# Side-chain changes in an antibody against an Olivibacter winged-helix protein

The target was a winged helix-turn-helix domain-containing protein from an unclassified Olivibacter.

Target sequence: MDVKEFLKTNPDINLASIASKMWPTNKSAKTYLSRKLSGEGDRPWTDKDSAKAKEVLKQLSDEIQRLLK

Starting antibody Fv, numbered sequentially along each chain: VH: QVQLVQSGAEVKKPGSSVKVSCKASGGKFGFYGNSWVRQAPGQGLEWMGWIDLDIDEENYAQKFQGRVIITADESSNTAYMELNSLKSEDTAVYYCAKPEDSDYDDDDDFFSEPLDIWGQGTMVTVSS VL: DIVLTQTPLSLPVSLGDQASISCRSSQSLLSKLGTIFLHWYLQKPGQSPKLLIYKASNRDSGVPDRFSGSGSGTDFTLKISRVEAEDLGVYFCSQSLYYSSRTFGAGTKLELK

Co-folded model of the target and the binder:
Amino acid sequence: MDVKEFLKTNPDINLASIASKMWPTNKSAKTYLSRKLSGEGDRPWTDKDSAKAKEVLKQLSDEIQRLLK
Amino acid sequence: QVQLVQSGAEVKKPGSSVKVSCKASGGKFGFYGNSWVRQAPGQGLEWMGWIDLDIDEENYAQKFQGRVIITADESSNTAYMELNSLKSEDTAVYYCAKPEDSDYDDDDDFFSEPLDIWGQGTMVTVSS
Amino acid sequence: DIVLTQTPLSLPVSLGDQASISCRSSQSLLSKLGTIFLHWYLQKPGQSPKLLIYKASNRDSGVPDRFSGSGSGTDFTLKISRVEAEDLGVYFCSQSLYYSSRTFGAGTKLELK
């Protein structure tokens, strides 16, 4: 399962939160991620998108590990 | 009010390249969501691609993929469009254009906003 | 790929006439969240294009109320209730939902008879 499929299918992931961390600088990130995941409007999913998503999920994972200690 | 000011007209030979600049003035709004649109004489508008520095992304229309490079320099508040391997069919006015920063709603993404602000256009003539 | 088809390509008018311009999209421009991503631009002779109507029916700031836009997900209309000399030029519809296709119709030239 790649990171695109994980984000697309996992009900426990808040996509708005992930998007805001992938693109932290403005207001349009949630809708952009949603369109890239669904392919609406031919928004491509690129290797750069995969790298950003993995980085954000890694940060979340590290935060969770700190809490579980 | 933000204004987009483009570089001057250019005459080029087939096979060469052109690089058109587009400087934002009158405000602090960068070239986030900056598009390039061209218009051949007597013809319609043709979208070439865009860049968004806020998200570090660029995308090009399929027709121009491999020939166009769109970049921007945040420090100089200037975007650039470079078109390579010029042909006579590339003779056109080249516009830069961008959204008005205040037009956000929840259904917009980074690409989907309309183009409120247009540069004056740059005539590029390709002739032998 | 998406195609925007404008009709007519040339629209001769007298000043004071009503004018109506059609734009049809080969695919729906209605997003899943309910926004229509169809816009109208006017290019007057010798000028850059200018936004008139965004998201099918919303007039841009400073656009006179004689301009109105309407439409569904694929069929759109721009109307001018009383044509004035300053309205002459080429009108383009444009879509901003799809990356990979033409973002502009071919244009409709509004010109005097």
């Amino acid at each position: 399962m790649d990171v695109k499929e994980f984000l697309k299918t996992n009900p426990d992931i808040n996509l708005a939160s992930i998007a805001s961390k992938m693109w932290p600088t403005n207001k349009s990130a949630k809708t952009y991620l949603s369109r890239k995941l669904s392919g609406e409007g031919d928004r491509p999913w690129t290797d750069k998108d995969s790298a950003k998503a993995k980085e954000v999920l890694k940060q979340l994972s590290d935060e969770i590990q700190r809490l579980l200690k | 009010q933000v204004q987009l000011v483009q570089s001057g007209a250019e005459v080029k030979k087939p096979g060469s390249s052109v690089k058109v600049s587009c400087k934002a003035s009158g405000g602090k709004f960068g070239f986030y969501g900056n598009s390039w649109v061209r218009q051949a004489p007597g013809q319609g508008l043709e979208w070439m691609g865009w860049i968004d520095l806020d998200i570090d992304e660029e995308n090009y229309a399929q027709k121009f993929q491999g020939r166009v490079i769109i970049t921007a320099d945040e420090s100089s508040n200037t975007a650039y469009m470079e078109l390579n391997s010029l042909k006579s069919e590339d003779t056109a006015v080249y516009y830069c254009a961008k959204p008005e920063d205040s037009d956000y709603d929840d259904d917009d993404d980074f690409f989907s906003e309309p183009l409120d602000i247009w540069g004056q256009g740059t005539m590029v003539t390709v002739s032998s | 790929d998406i195609v925007l088809t404008q009709t007519p390509l040339s629209l001769p008018v007298s000043l004071g006439d009503q004018a109506s311009i059609s734009c049809r999209s080969s695919q729906s421009l209605l997003s899943k969240l309910g926004t229509i991503f169809l816009h109208w631009y006017l290019q007057k002779p010798g000028q850059s294009p200018k936004l008139l109507i965004y998201k099918a029916s919303n007039r841009d700031s400073g656009v006179p109320d004689r301009f109105s836009g309407s439409g569904s997900g694929t069929d759109f209309t721009l109307k001018i209730s009383r044509v004035e000399a300053e309205d002459l030029g080429v009108y383009f519809c444009s879509q901003s939902l799809y990356y990979s296709s033409r973002t502009f119709g071919a244009g409709t030239k509004l010109e005097l008879k």

Every structure and binding outcome here was computed, not measured.

## 1. Heavy Ile55 to Arg

Heavy Ile55, in CDR-H2, rested against target Trp23 and Tyr32 and had a backbone hydrogen bond with target Lys52. When Arg went in, predicted affinity fell sharply. No reliable pose emerged. A long, positive side chain probably suited neither the aromatic patch nor the nearby lysine.

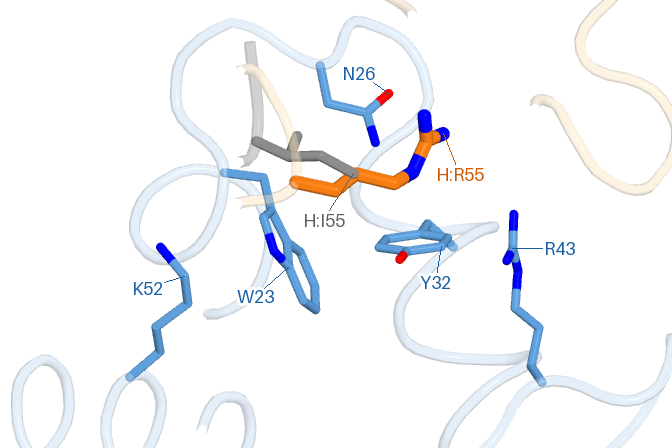
Heavy Ile55 to Arg near target Trp23, Tyr32 and Lys52, with the old side chain gray, the new one orange and target residues blue. These views use one predicted model apiece and draw its polar contacts as dashes; the description keeps to bonds found in a majority of the models.

## 2. Light Tyr99 to Leu

Light Tyr99, in CDR-L3, hydrogen-bonded to target Tyr32, lay against Arg43 and Pro44, and bonded backbone to backbone with Gly41. The Leu variant was predicted to bind about as well as the starting design, which remained the current lead. Leu kept only the Gly41 and Arg43 contacts, suggesting that the ring and hydroxyl were dispensable.

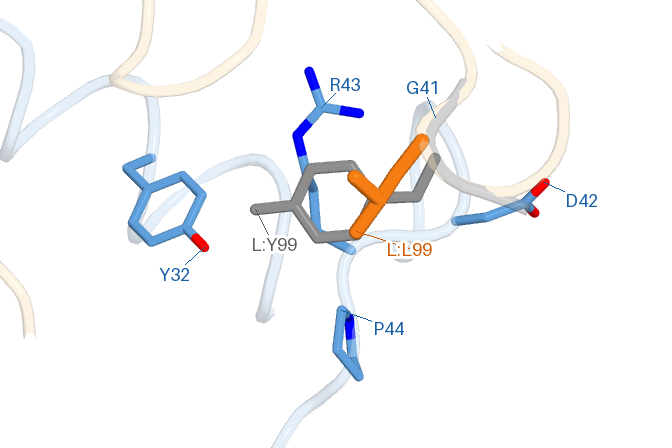
Light Tyr99 to Leu, with target Tyr32, Gly41, Arg43 and Pro44.

## 3. Heavy Ile55 to Pro

This mutant placed Pro where heavy Ile55 met target Trp23, Tyr32 and Lys52. With that change, affinity was expected to drop steeply. The complex could not be modelled with confidence. Proline restricts the backbone, which may have been awkward in this particular design, but the cause was unclear.

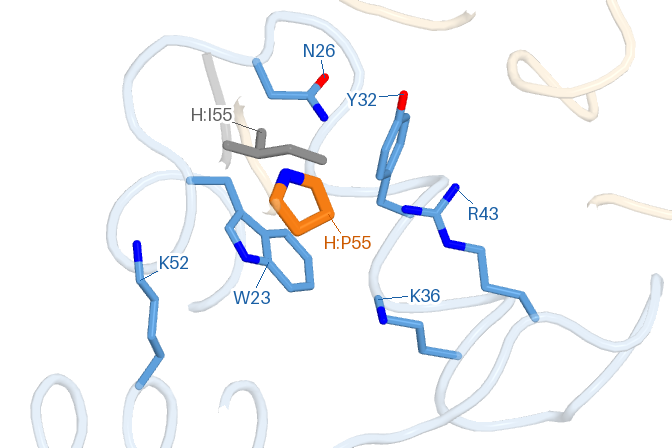
Heavy Ile55 to Pro, with target Trp23, Tyr32 and Lys52.

## 4. Heavy Asp109 to Asn

Heavy Asp109, in CDR-H3, formed salt bridges with target Arg35 and Arg43 and pressed against Thr31 and Tyr32. The predicted affinity conferred by Asn trailed that of the current lead by far. No dependable pose was found. Asn has nearly the shape of Asp, so losing the negative charge between two arginines was the likely cause.

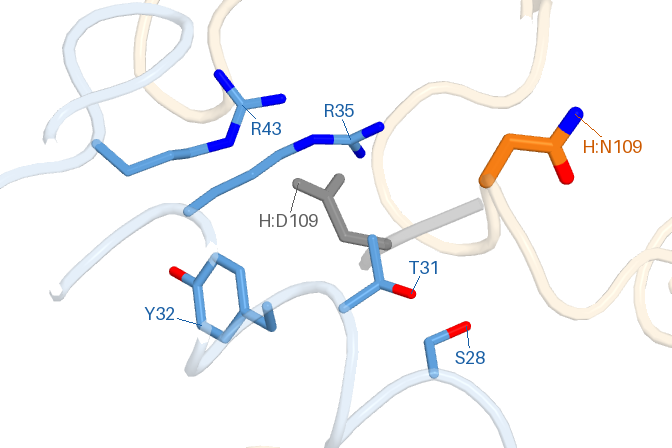
Heavy Asp109 to Asn, overlaid on the current lead's pose, with target Arg35 and Arg43.

## 5. Light Tyr99 to Met

Met replaced light Tyr99, which contacted target Tyr32, Gly41, Arg43 and Pro44. Predicted binding improved, and this mutant became the current lead. Met kept the Gly41 backbone bond and nestled against both Arg43 and Tyr32. Its flexible, unbranched chain apparently reached the target's tyrosine ring where Leu had not.

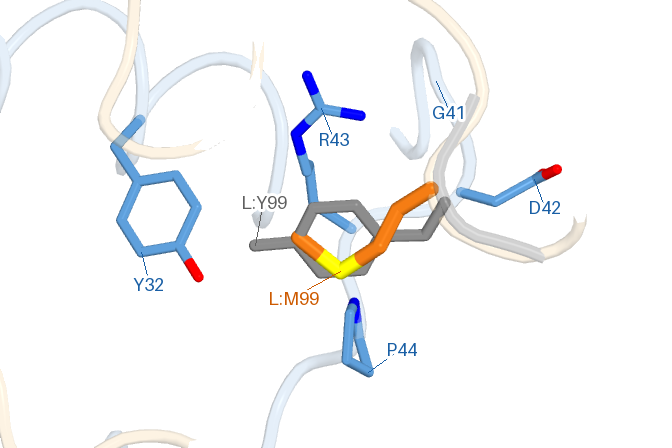
Light Tyr99 to Met, with target Tyr32, Gly41 and Arg43.

## 6. Heavy Asp109 to Ser

In the current lead, heavy Asp109 still paired with target Arg35 and Arg43. Putting Ser there lowered predicted affinity severely. As with Asn, no convincing pose formed. Two neutral polar side chains of different sizes had now fared alike, pointing again to the charge.

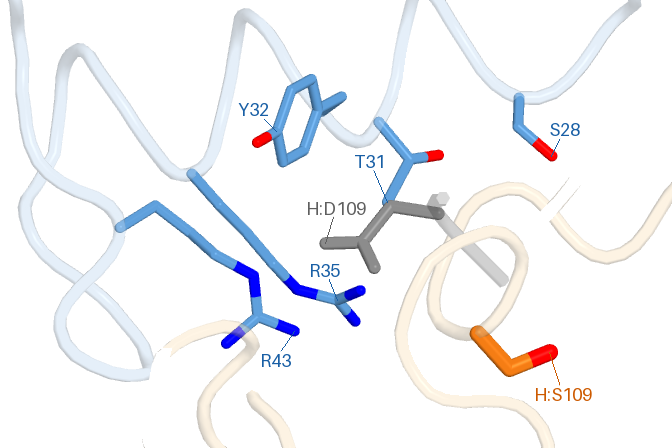
Heavy Asp109 to Ser, overlaid on the current lead's pose, with target Arg35 and Arg43.

## 7. Light Lys32 to Arg

Light Lys32, in CDR-L1, leaned on target Glu40 and shared a backbone hydrogen bond with it. The Arg variant bound about as well in the prediction and was not kept. Arg preserved both contacts and added a hydrogen bond to target Ser38, while heavy Phe110 shifted from target Asn26 to Thr25. Either long, positive side chain seemed adequate here.

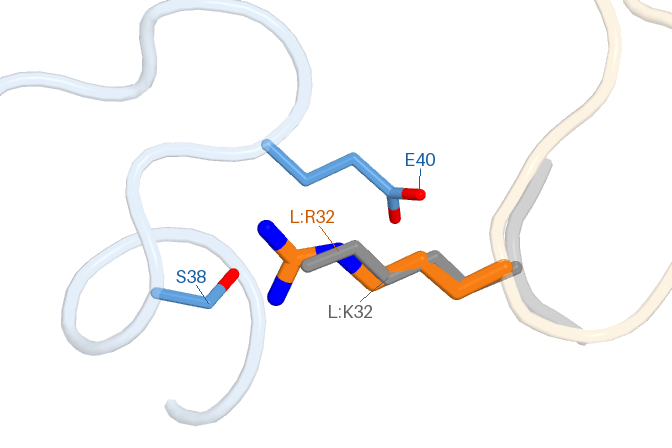
Light Lys32 to Arg, with target Ser38 and Glu40.

## 8. Heavy Asp108 to Pro and light Phe37 to His

Heavy Asp108, in CDR-H3, only grazed target Ser28, Thr31 and Arg35, and light Phe37, in CDR-L1, brushed Arg35. With Pro and His in their respective places, affinity was expected to decrease greatly. The pose became uncertain. Pro may have distorted the loop beside heavy Asp109, but the two changes could not be judged separately.

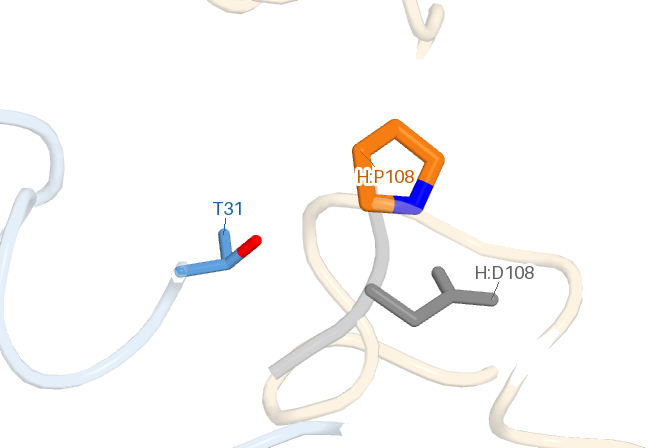
Heavy Asp108 to Pro, overlaid on the current lead's pose, with target Thr31.

## 9. Heavy Ile55 to Trp

Heavy Ile55, still seated against target Trp23 and Tyr32, was changed to Trp. The resulting predicted affinity lagged far behind the current lead's. Trp touched both aromatics and also target Asn26, but heavy Phe110 lost its hold on target Ser28 and Ala29. The bulky ring may have crowded a patch that the two heavy-chain loops shared.

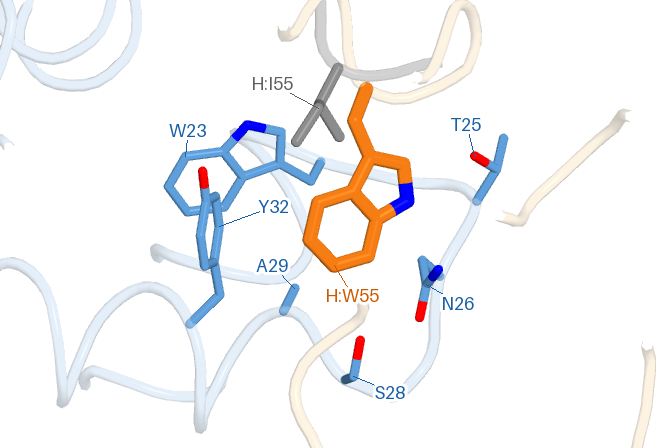
Heavy Ile55 to Trp, with target Trp23, Asn26, Ser28, Ala29 and Tyr32.

## 10. Heavy Asp106 to Pro and light Phe37 to Ile

Heavy Asp106, in CDR-H3, had a backbone hydrogen bond with target Thr31, while light Phe37 skimmed Arg35. With Pro and Ile substituted, predicted binding weakened drastically. No trustworthy pose remained. Pro lacks a backbone NH and may have disturbed the bond or the loop. However, this mutant and mutant 8 both removed light Phe37, so that ring may have mattered too.

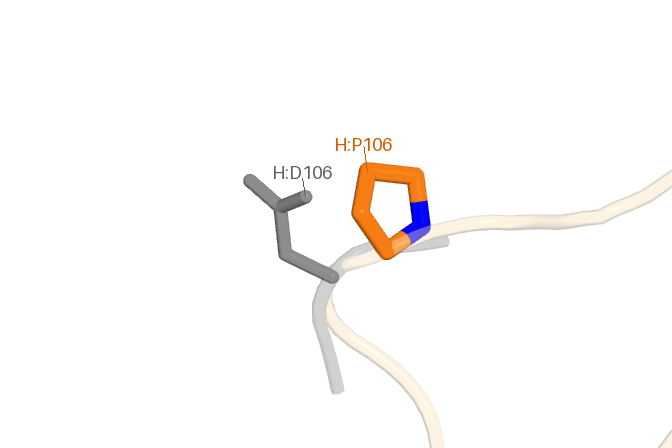
Close-up of heavy Asp106 to Pro.

## 11. Heavy Tyr32 to Phe and heavy Tyr104 to Phe

Heavy Tyr32, in CDR-H1, made no lasting target contact, and heavy Tyr104, in CDR-H3, lay against target Lys27. When both became Phe, predicted affinity held, and the current lead was retained. Heavy Phe32 also lacked steady contact, while Phe104 touched target Lys27 and Ser28. Heavy Phe110 traded target Asn26 for Lys27. Neither hydroxyl appeared important.

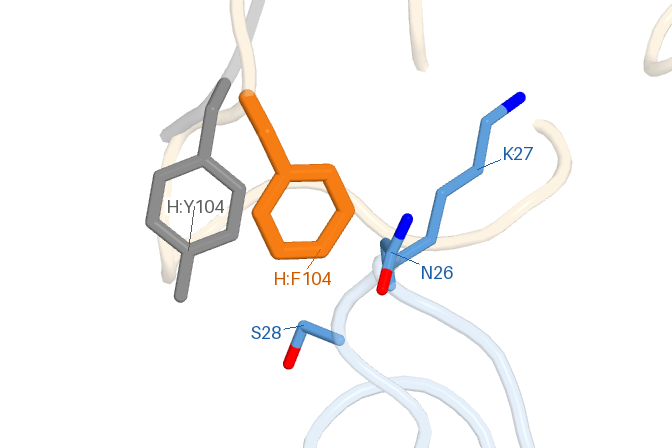
Heavy Tyr104 to Phe, with target Lys27 and Ser28.

## 12. Heavy Phe31 to Ala and heavy Phe111 to Trp

Heavy Phe31, in CDR-H1, met target Asn26 through packing and a backbone hydrogen bond, and heavy Phe111, in CDR-H3, rested on target Arg43. The variant carrying Ala31 and Trp111 was predicted to bind much worse. It had no well-defined pose. A gap left by Ala, crowding by Trp, or both could have been responsible.

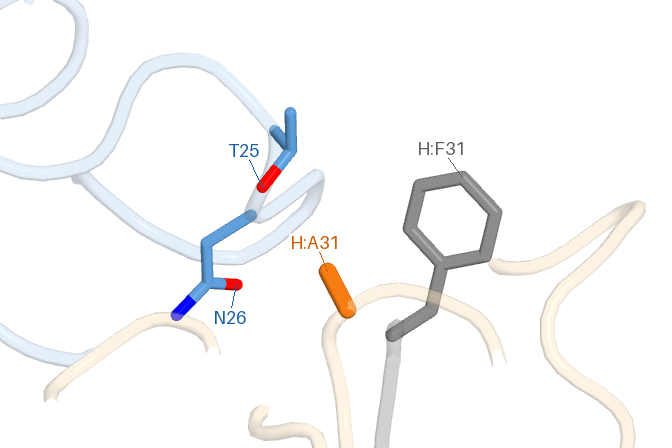
Heavy Phe31 to Ala, with target Thr25 and Asn26.

## 13. Heavy Asn59 to Met and light Ser96 to Trp

Heavy Asn59, in CDR-H2, made glancing contact with target Pro44, as did light Ser96, in CDR-L3, with target Arg43. With Met and Trp in their places, affinity was expected to fall a long way. No credible pose appeared. Both side chains grew, and either may have obstructed the target's Arg43 loop.

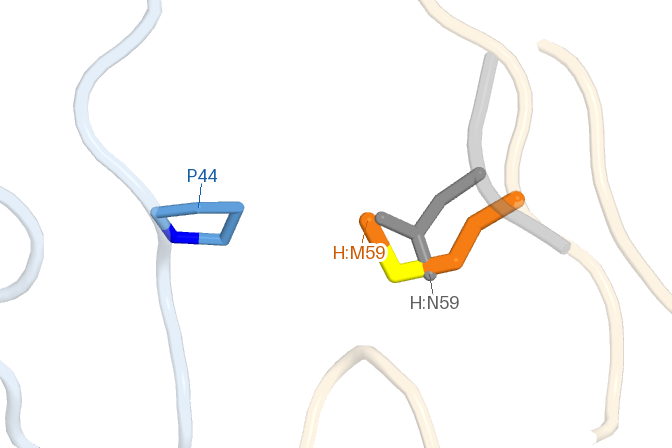
Heavy Asn59 to Met, with target Pro44.

## 14. Heavy Ile55 to Pro, alongside light Met99

Pro again replaced heavy Ile55 against target Trp23 and Tyr32, this time with light Met99 present. Its predicted affinity roughly equalled that of the current lead, which stayed in place.

Pro touched both aromatics, and neighboring heavy Asp54 gained contact with target Trp23 and hydrogen bonds to Thr25. Perhaps offsetting this, heavy Asp56 lost its salt bridge to target Lys48, and heavy Phe110 left target Trp23 and Asn26. The contacts did not explain the contrast with mutant 3, but tolerance for Pro seemed to depend on the rest of the design.

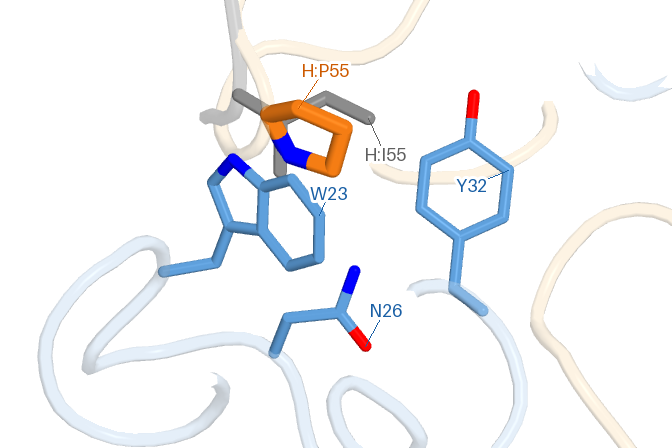
Heavy Ile55 to Pro, with target Trp23, Asn26 and Tyr32.

## 15. Heavy Ile55 to Pro and heavy Phe110 to Arg

This mutant combined Pro55 with Arg in place of heavy Phe110, which lay in CDR-H3 against target Trp23, Asn26, Ser28, Ala29 and Tyr32. Predicted binding strengthened, making this the current lead.

Arg hydrogen-bonded to the backbone of target Thr25, touched Asn26 and had a backbone hydrogen bond with Ser28. Pro55 covered the two aromatics, with the same shifts at heavy Asp54 and Asp56 as before. Since Pro alone had been neutral, the gain probably came from Arg supplying hydrogen bonds to this polar loop, although Arg was never tested without Pro.

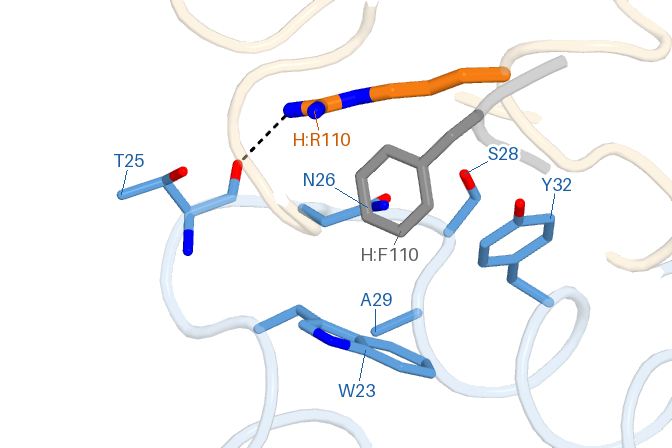
Heavy Phe110 to Arg, with target Trp23, Thr25, Asn26, Ser28 and Tyr32.

## What this target wants from a binder

The best design carried light Tyr99 to Met, heavy Ile55 to Pro and heavy Phe110 to Arg. It had a confidently modelled interface and was predicted to bind better than the starting antibody.

Final sequence: VH: QVQLVQSGAEVKKPGSSVKVSCKASGGKFGFYGNSWVRQAPGQGLEWMGWIDLDPDEENYAQKFQGRVIITADESSNTAYMELNSLKSEDTAVYYCAKPEDSDYDDDDDRFSEPLDIWGQGTMVTVSS VL: DIVLTQTPLSLPVSLGDQASISCRSSQSLLSKLGTIFLHWYLQKPGQSPKLLIYKASNRDSGVPDRFSGSGSGTDFTLKISRVEAEDLGVYFCSQSLYMSSRTFGAGTKLELK

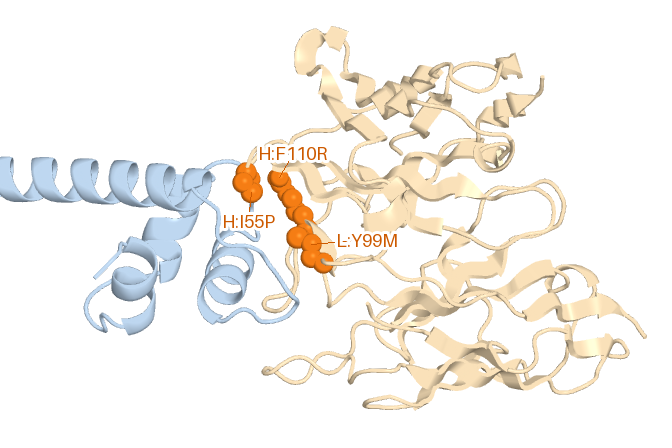
The final complex, with the target pale blue, the binder pale orange and the changed side chains as orange spheres.

The predictions favored a negative charge at heavy 109, between target Arg35 and Arg43, and flexible, nonpolar Met at light 99, against target Tyr32 and Arg43. Target Trp23 and Tyr32 suited a compact, nonpolar residue at heavy 55, either Ile or, with light Met99 present, Pro. Alongside that Pro, Arg at heavy 110 was favored for the loop from target Thr25 to Ser28. Light 32 accepted Lys or Arg, and heavy 104 Tyr or Phe.

The predictions disfavored neutralizing heavy Asp109 and placing large side chains at heavy 55. On the weaker evidence of paired changes, they also argued against proline at heavy 106 or 108, replacing light Phe37, shrinking heavy Phe31, and adding bulk near target Arg43 and Pro44.